# Reading an antibody interface with translation initiation factor 2 subunit beta

The target is translation initiation factor 2 subunit beta from Staphylothermus marinus: MTRRIRDYKFEELLERAYSKLPARTVSKETFEVPRAEVMFVGGKTLILNFKQITDVINRDPKILQRYFVKELGVPAYMNESGQLILQGRFSSHVINRLIDLFVKKYVICPTCGSRFTKLIKKGKVFILKCEACGAETTLEAF

The starting binder is an antibody Fv: VH: QITLKESGPTLVKPTQTLTLTCTVSGFSLTEFGVHWIRQPPGKALEWLGVIYLEGKTKYNAAFMSRLTITKDNSKNQVVLTMNNMDPVDTATYYCARDLRYTTTAGYWGQGTLVTVSS VL: DIQMTQSPSSLSASVGDRVTITCKASQDVRNAVAWYQQKPGKAPKLLIYDASKRNTGVPDRFSGSGYGTDFTFTISSLQPEDIATYFCQQFAKVPLTFGQGTKLEIK

Structure prediction before any mutation:
């Protein structure tokens, strides 16, 4: 029996990799991103409150969906109920870590710390435009 | 416990420069912006300016010609300097820390009354 | 700059009354509005943030609502200790701007 790393544990390897990422830095003081409500159906992961999460962070759901596709390497689909469906089994820990990384890098202004930002795609980069302080940050697009 | 405390002179003569120090405890100046806000007696709050966690400043346009905000992250101090004081600048001066991920002032110093008179 | 126009400027009410104060932003601020209570000689106290969320330790009688440009602050049953001046504030964009305040008195 041949066990390739992909056959054995692609999802497990992703789990271990994302479990090593820094702890969530979003504080409870004024801005709390909802924790992902994860359910497994067959070989798929459902994020039941995906629409709620994107509403709170004020981002087009398609942007966060694309981020998950890039980071997890699996197809994703958002249904009419506002849930995200991922091909593969990913723990709530991994999902929440990805959400926290996305918020830290693509939502929070690195100059003033405000969440009131816009993400604008310009060619092959994103511009994070802070509405609170006016700063613009160039970020890698996905 | 998060605290902010304003210190400096309580009486300043017209044309002199006011310097106030905000000493902070329980948080890092590298993680939060600090605002200066004043309140003339019996009047509304006036935002003077902010120094952000990264070190950049923003000032209210009405005051920017005579206002400087600086900080020393290692000393936990934020310093307000306001030139050419006038009796209309008599007010209680507050420093206040942002709540995380917003610019809402959630933590305030007790304030210090600065009287400008001859 | 985003102007916050608060009304009324003063208000007299009886213990137990429902009190309503409004604030209008000159531009869309989404839910980035805070409400403060200030008692004489004290620093402002944050009561409501994100337009409708009560800060820790704030009694249930205090509430807020609104989105965009029109905001309402409500005290459902006025208590004697609620005598204060109340301010709205937008925090969507610097410069931070405050309403001119509503002085609340007991009849």
């Amino acid at each position: 029996m041949t066990r390739r790393i992909r056959d054995y544990k692609f999802e497990e390897l992703l789990e271990r990799a994302y479990s090593k990422l820094p702890a969530r830095t979003v504080s409870k003081e004024t801005f709390e991103v909802p924790r992902a409500e994860v359910m497994f159906v067959g070989g798929k992961t459902l994020i039941l409150n995906f629409k709620q999460i994107t509403d709170v962070i004020n981002r087009d759901p398609k942007i966060l969906q694309r981020y998950f596709v890039k980071e997890l390497g699996v197809p994703a689909y958002m249904n009419e109920s506002g849930q995200l469906i991922l091909q593969g089994r990913f723990s709530s820990h991994v999902i929440n870590r990805l959400i926290d990384l996305f918020v830290k890098k693509y939502v929070i202004c690195p100059t003033c710390g405000s969440r009131f930002t816009k993400l604008i795609k310009k060619g092959k980069v994103f511009i994070l435009k802070c509405e609170a302080c006016g700063a613009e940050t160039t970020l890698e697009a996905f | 416990q998060i605290t902010l405390k304003e210190s400096g002179p309580t009486l300043v003569k017209p044309t002199q420069t006011l310097t106030l120090t905000c000493t902070v405890s329980g948080f890092s100046l590298t993680e939060f912006g600090v605002h200066w806000i004043r309140q003339p007696p019996g009047k509304a709050l006036e935002w003077l300016g902010v120094i952000y966690l990264e070190g950049k400043t923003k000032y209210n346009a009405a005051f920017m010609s005579r206002l400087t905000i600086t900080k020393d992250n290692s000393k936990n101090q934020v310093v307000l300097t306001m030139n050419n004081m006038d009796p209309v600048d008599t007010a209680t001066y507050y420093c206040a820390r942002d709540l995380r991920y917003t610019t809402t002032a959630g933590y305030w110093g007790q304030g210090t009354l600065v009287t400008v008179s001859s | 700059d985003i102007q916050m126009t608060q009304s009324p400027s003063s208000l007299s009410a009886s213990v137990g009354d429902r009190v309503t104060i409004t604030c209008k932003a000159s531009q869309d601020v989404r839910n980035a509005v805070a409400w403060y209570q200030q008692k004489p000689g004290k620093a402002p106290k944050l009561l409501i943030y994100d337009a409708s969320k009560r800060n820790t330790g704030v009694p249930d009688r205090f509430s807020g609502s609104g989105y965009g440009t029109d905001f309402t602050f409500t005290i459902s049953s006025l208590q004697p200790e609620d005598i204060a001046t109340y301010f709205c504030q937008q925090f969507a964009k610097v410069p931070l701007t405050f309403g001119q305040g509503t002085k609340l008195e007991i009849k």

The site consists mostly of target loops: T25 to F31, I108 to F116, and E131 to C133. Binder residues carry the label VH or VL, and unlabelled residues belong to the target. Numbering runs sequentially along each chain.

All structures and effects on binding are computed, not measured. Each variant is made from, and compared with, the best design so far, called the reference.

## 1. VH Y101I/T102I and VL N31L

VH Y101 contacts T25 to S27, F31, I108 and R115; VH T102 rests on T30; VL N31 grazes F116. Does predicted binding rise after these mutations?

No, it falls. No reliable pose emerges, so the cause is uncertain, though losing the tyrosine's broad contact is plausible.

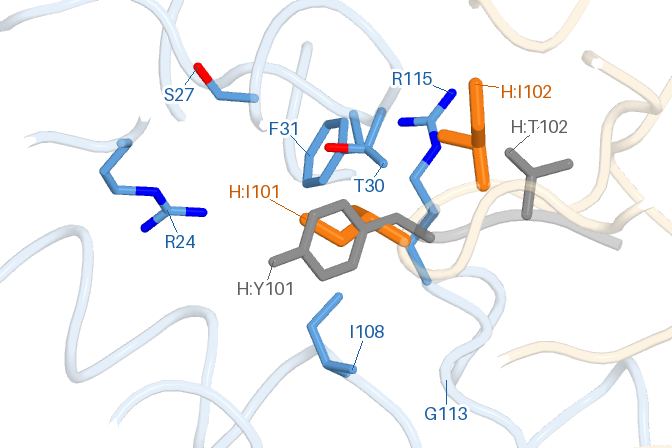
VH Y101I/T102I near T30, F31, I108 and R115, with old side chains gray, new ones orange and target residues blue. Dashes in these pictures mark polar contacts in a single prediction; the discussion ignores those that don't recur across predictions.

## 2. VH R100P and VL K93R

VH R100 lies against S27 and hydrogen-bonds through its backbone to E29 and T30, while VL K93 brushes E131 and A132. Would this variant be expected to bind more weakly than the reference, or more strongly?

Probably neither; they are roughly equal, and the reference stays. Proline cannot donate a backbone hydrogen bond, and the pose is too uncertain to explain why it is tolerated.

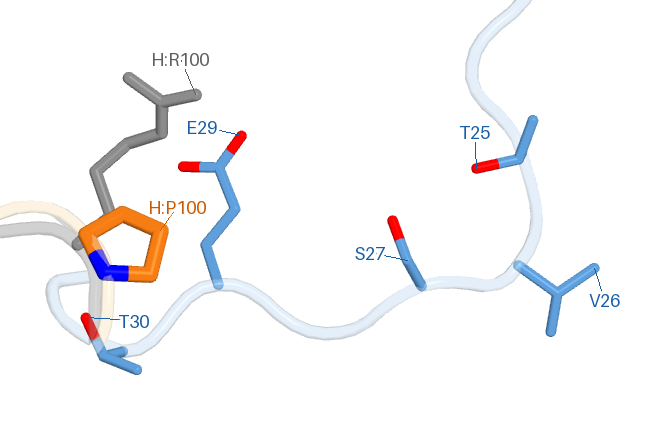
VH R100P beside S27, E29 and T30.

## 3. VH L99K/Y107R and VL K93L

VH L99 sits against T30, VH Y107 just reaches E29, and VL K93 skims E131 and A132. Do these mutations make a better predicted binder?

No, a worse one. The new contacts are unresolved. Putting charge where leucine packed may be costly, but no mutation is isolated.

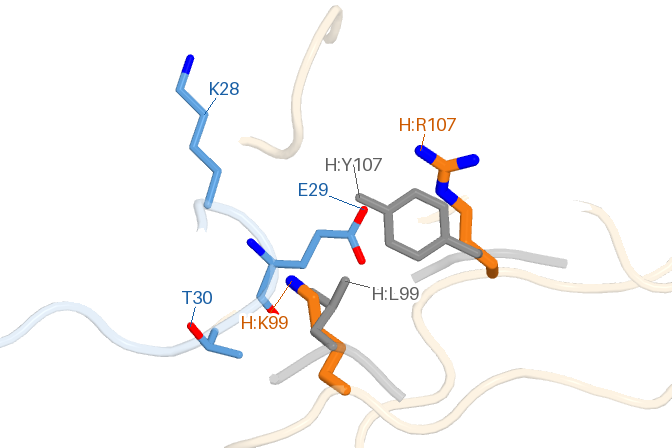
VH L99K/Y107R with K28, E29 and T30.

## 4. VH Y52F and VL K93R/V94A

VH Y52 covers T111, C112 and C133. VL K93 lightly touches E131 and A132, and VL V94 shares a backbone hydrogen bond with A132. Does modelled binding rise?

No, it stays flat. There is no dependable structure, but these conservative mutations preserve an aromatic ring, a positive charge and the backbone groups, which may account for the tie.

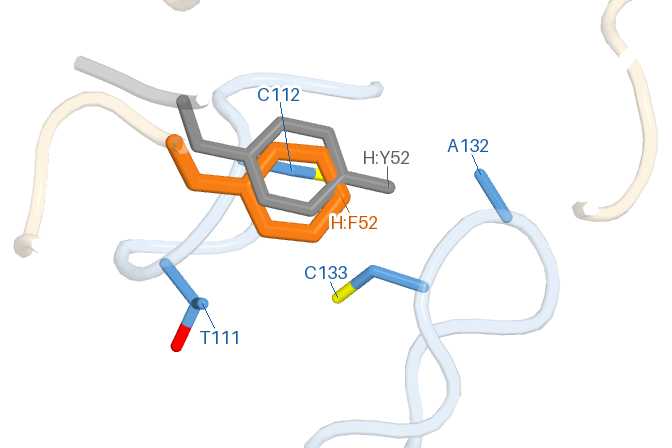
VH Y52F beside T111, C112 and C133.

## 5. VH L53Y

In CDR-H2, VH L53 leans on T111 and C112. Would tyrosine give weaker or stronger predicted binding?

Probably neither, so leucine stays. Tyrosine keeps those contacts, reaches G113 and hydrogen-bonds to the backbone of C109 and P110. Meanwhile, the salt bridge to E29 passes from VH R97 to VH R100, which loses other contacts. Such rearrangement may offset the local gains.

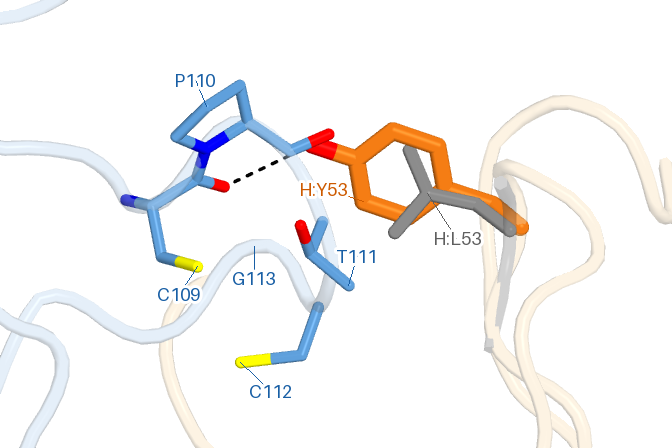
VH L53Y along target residues C109 to G113.

## 6. VH Y101E and VL Y49T/K93D

VH Y101 spans T25 to S27, F31 and I108; framework residue VL Y49 meets T30; VL K93 borders E131 and A132. Is this predicted to be a better binder?

No, a worse one, with no trustworthy pose. Removing two aromatic rings may cost packing, and aspartate could repel E131, but these effects cannot be separated.

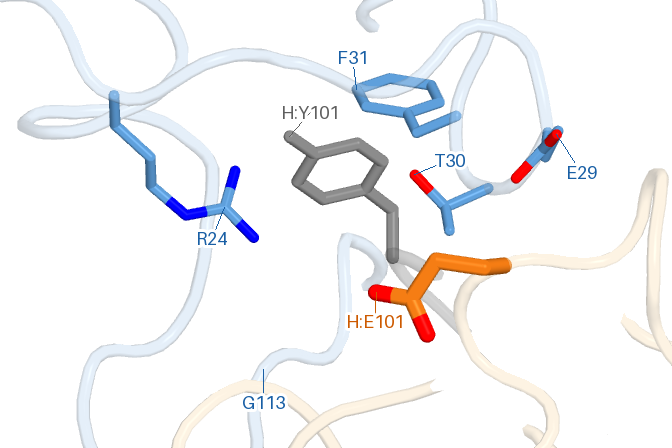
VH Y101E near E29, T30 and F31, with the old binder overlaid on the new pose.

## 7. VL A92L

In CDR-L3, VL A92 makes only glancing contact with E131 and A132. Does computed binding rise with leucine?

Yes, it rises, and this variant becomes the reference. VL L92 packs against F116 and forms a backbone hydrogen bond with A132, although VH R100 loses contact with S27. The larger nonpolar side chain probably helps by covering an aromatic surface that alanine cannot reach.

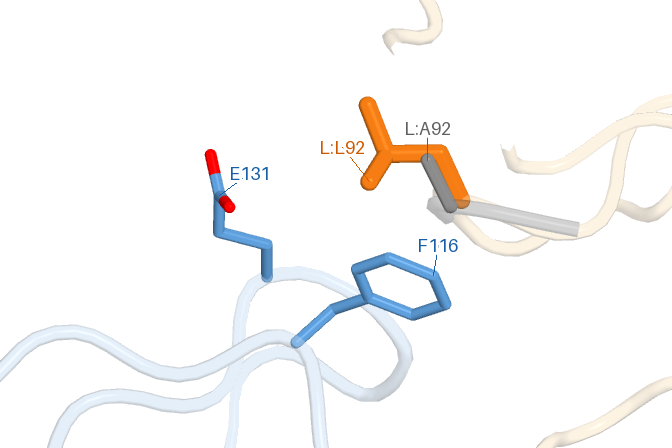
VL A92L with F116 and E131.

## 8. VL K93R

VL K93 still scarcely touches E131 and A132. Would arginine alone weaken or strengthen predicted binding?

Probably neither; the two are about level, and the reference holds. Arginine's contact is just as faint. Elsewhere, VH R100 regains S27 while VL L92 loses its hydrogen bond to A132, among shifts that may cancel out.

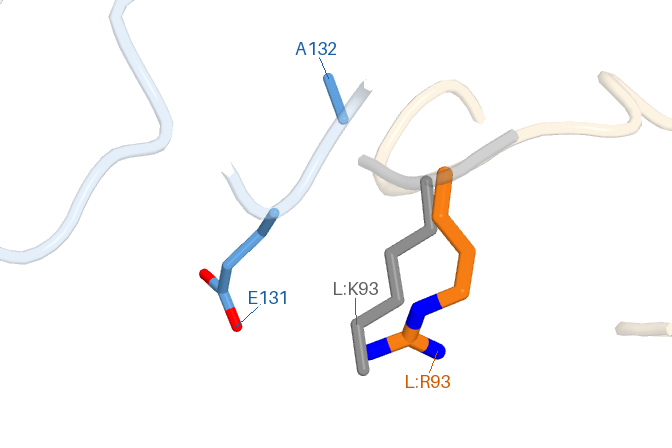
VL K93R near E131 and A132.

## 9. VH Y101I/Y107H

In this reference, VH Y101 rests on F31 and I108 and pairs backbones with R115, while VH Y107 hydrogen-bonds to E29. Do these CDR-H3 mutations improve the binder?

No, it is predicted to be worse. The new contacts are uncertain, but every variant replacing VH Y101 has fallen behind, suggesting that its large ring suits the nonpolar F31 and I108 patch.

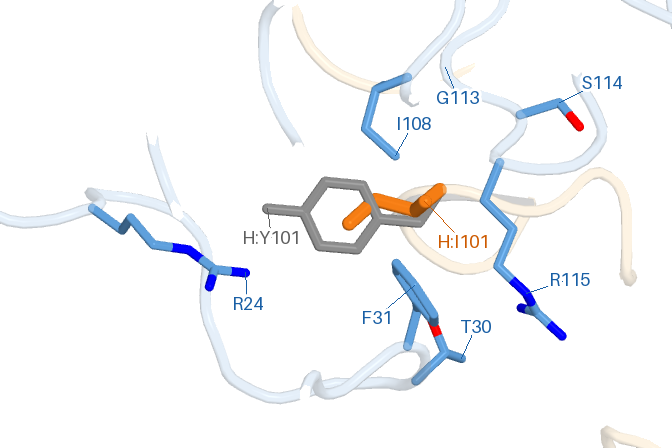
VH Y101I with F31, I108 and R115.

## 10. VH Y107R

VH Y107 hydrogen-bonds to the acidic E29. Does predicted binding rise with arginine there?

No, it stays flat, and tyrosine is kept. Arginine finds no stable partner, VH R97 loses its salt bridge to E29, and VL D28 gains one to K9. A nearby opposite charge does not guarantee pairing. The tie also hints that variant 3 suffered from its other mutations, though its reference differed.

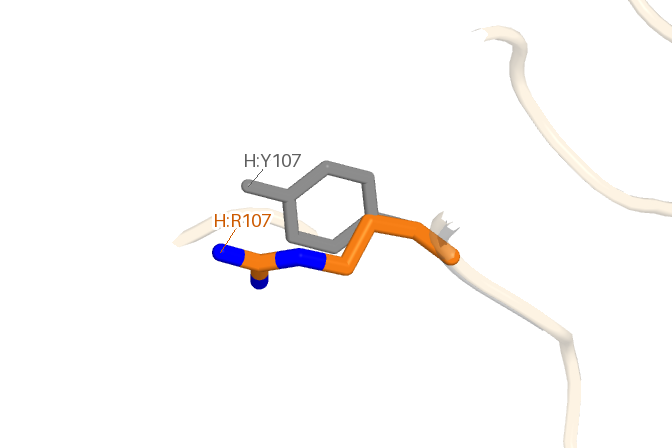
VH Y107R, with the old binder overlaid on the new pose and no target residue close enough to draw.

## 11. VH R97K and VL L92E

VH R97 forms a salt bridge with E29, and VL L92 covers F116 and bonds to the A132 backbone. Would this variant bind more weakly or more strongly than the reference?

Far more weakly, by prediction. No convincing pose is available. Glutamate likely suits F116 poorly and may repel E131, while the shorter lysine may miss E29. Either or both could be responsible.

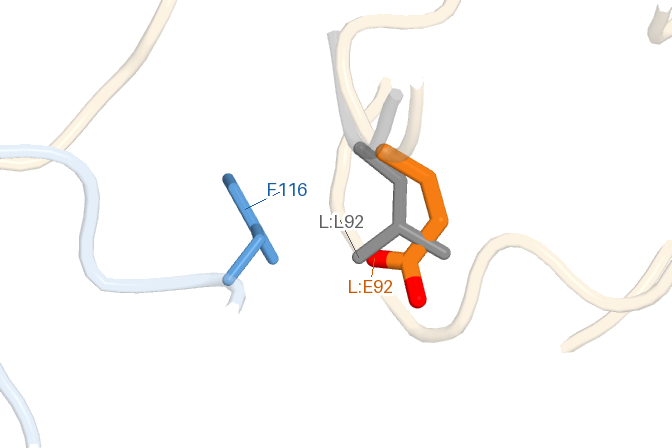
VL L92E near F116, with the old binder overlaid on the new pose.

## 12. VH Y52F/E54S and VL K93R

VH Y52 contacts T111, C112 and C133; VH E54 lies on P110 and T111; VL K93 grazes E131 and A132. Do these mutations make a better predicted binder?

Yes, a far better one, and all three carry forward. VH F52 keeps the ring's contacts, VH S54 hydrogen-bonds to the T111 backbone, and VL R93 now makes a salt bridge with E131 and packs against A132. Small, neutral serine may let CDR-H2 settle closer. The other two mutations brought no gain earlier, but VH E54S is never tested alone, so the credit belongs to the combination.

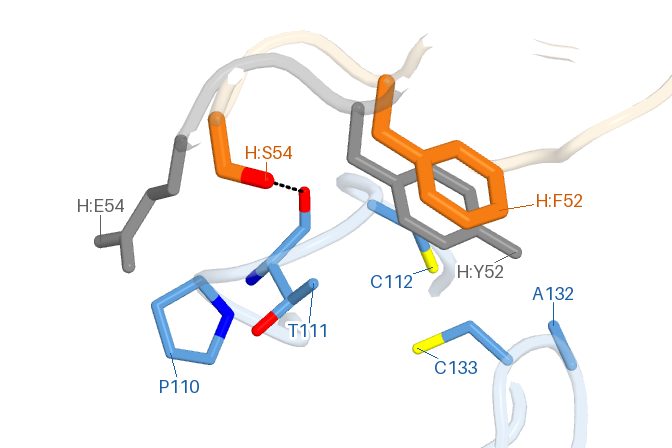
VH Y52F/E54S beside P110, T111, C112 and C133.

## 13. VH L53K/S54A

VH L53 touches C112, and VH S54 hydrogen-bonds to T111 through both backbone and side chain. Does modelled binding rise after these mutations?

No, it stays level, and neither is kept. Lysine lies along T111 and C112, while alanine loses the hydroxyl's bond but retains the backbone one. At VH 54, small size or lack of charge may therefore matter more than the hydroxyl.

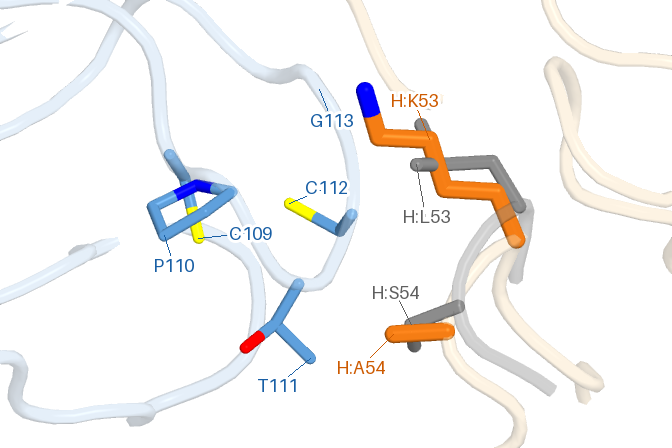
VH L53K/S54A along target residues C109 to G113.

## 14. VH R100Q

VH R100 rests on S27, and its backbone bonds to T30. Would glutamine be expected to weaken binding or strengthen it?

Probably neither, so the reference stands. Glutamine adds hydrogen bonds to S27 and a backbone bond to E29. These may merely replace bonds to water, bringing little net benefit.

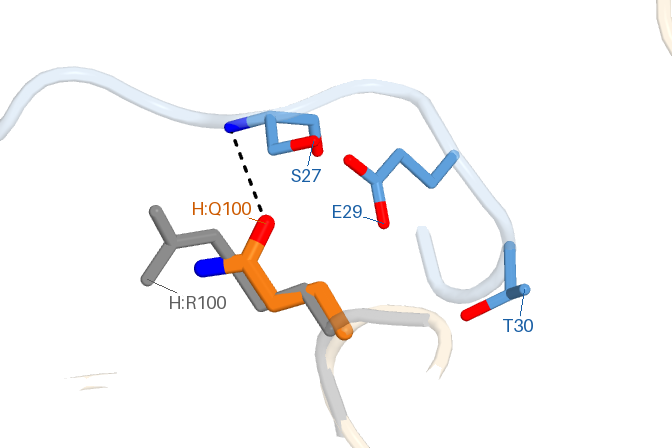
VH R100Q with S27, E29 and T30.

## 15. VH T103L and VL F91A

VH T103 in CDR-H3 only brushes C112, S114 and A132, while VL F91 in CDR-L3 presses on F116. Does this pair make a better predicted binder?

Yes, it does, and it becomes the reference. VH L103 packs against C112 and A132, VL A91 has no lasting target contact, and VL N31 gains a hydrogen bond to R115. Leucine's packing may outweigh the lost ring, or removing the ring may make room for it; neither mutation is tested separately.

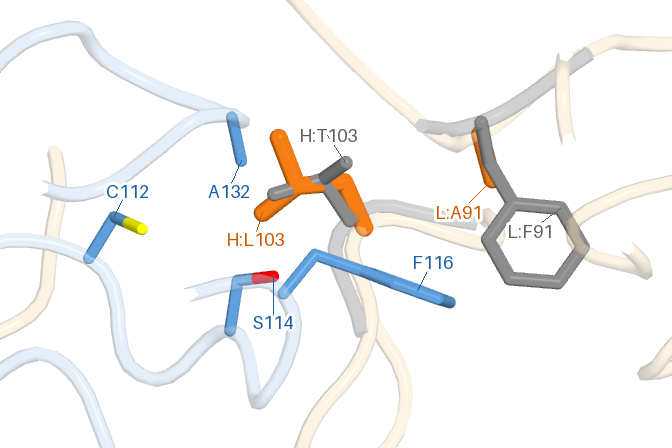
VH T103L and VL F91A with C112, S114, F116 and A132.

## 16. VH K58A and VL N31V

VH K58 hardly reaches C133, and VL N31 hydrogen-bonds to R115. Does predicted binding rise after this pair?

No, it stays flat, and the reference is unchanged. Alanine has no steady contact, and valine only skims R115 and F116. The lost bond may be dispensable, or offset by new contacts such as a hydrogen bond from VL Y49 to the K28 backbone.

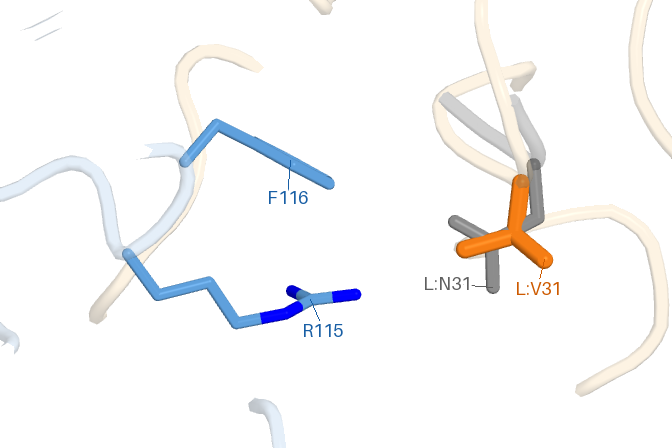
VL N31V beside R115 and F116.

## What this target wants from a binder

Variant 15 is the best overall, carrying VH Y52F/E54S/T103L and VL F91A/A92L/K93R. It has a confidently modelled interface and is predicted to bind far better than the start.

Its sequence is: VH: QITLKESGPTLVKPTQTLTLTCTVSGFSLTEFGVHWIRQPPGKALEWLGVIFLSGKTKYNAAFMSRLTITKDNSKNQVVLTMNNMDPVDTATYYCARDLRYTLTAGYWGQGTLVTVSS VL: DIQMTQSPSSLSASVGDRVTITCKASQDVRNAVAWYQQKPGKAPKLLIYDASKRNTGVPDRFSGSGYGTDFTFTISSLQPEDIATYFCQQALRVPLTFGQGTKLEIK

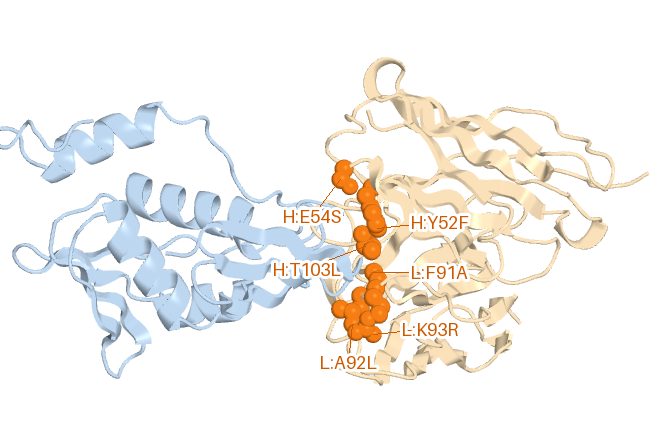
The whole final complex, with the target pale blue, the binder pale orange and side chains that differ from the start as orange spheres.

The predictions favor nonpolar side chains that turn glancing contact into packing. The clearest case is leucine at VL 92 against F116. Leucine at VH 103, against C112 and A132, is favored together with alanine at VL 91. Another favored combination is an aromatic ring at VH 52 over T111, C112 and C133, a small neutral residue at VH 54 beside T111, and arginine at VL 93 facing E131.

The predictions also favor keeping VH Y101 on F31 and I108, VH L99 on T30, and VH R97 paired with E29, although that evidence comes from combined mutations. The salt bridges from VL R30 to E131 and VL D50 to R115 remain untested.

They argue against removing the VH Y101 ring or placing acidic residues at VL 92 or VL 93, changes seen only in variants that lost ground. Extra hydrogen bonds at VH 53 or VH 100, and positive charge at VH 107, bring no predicted gain.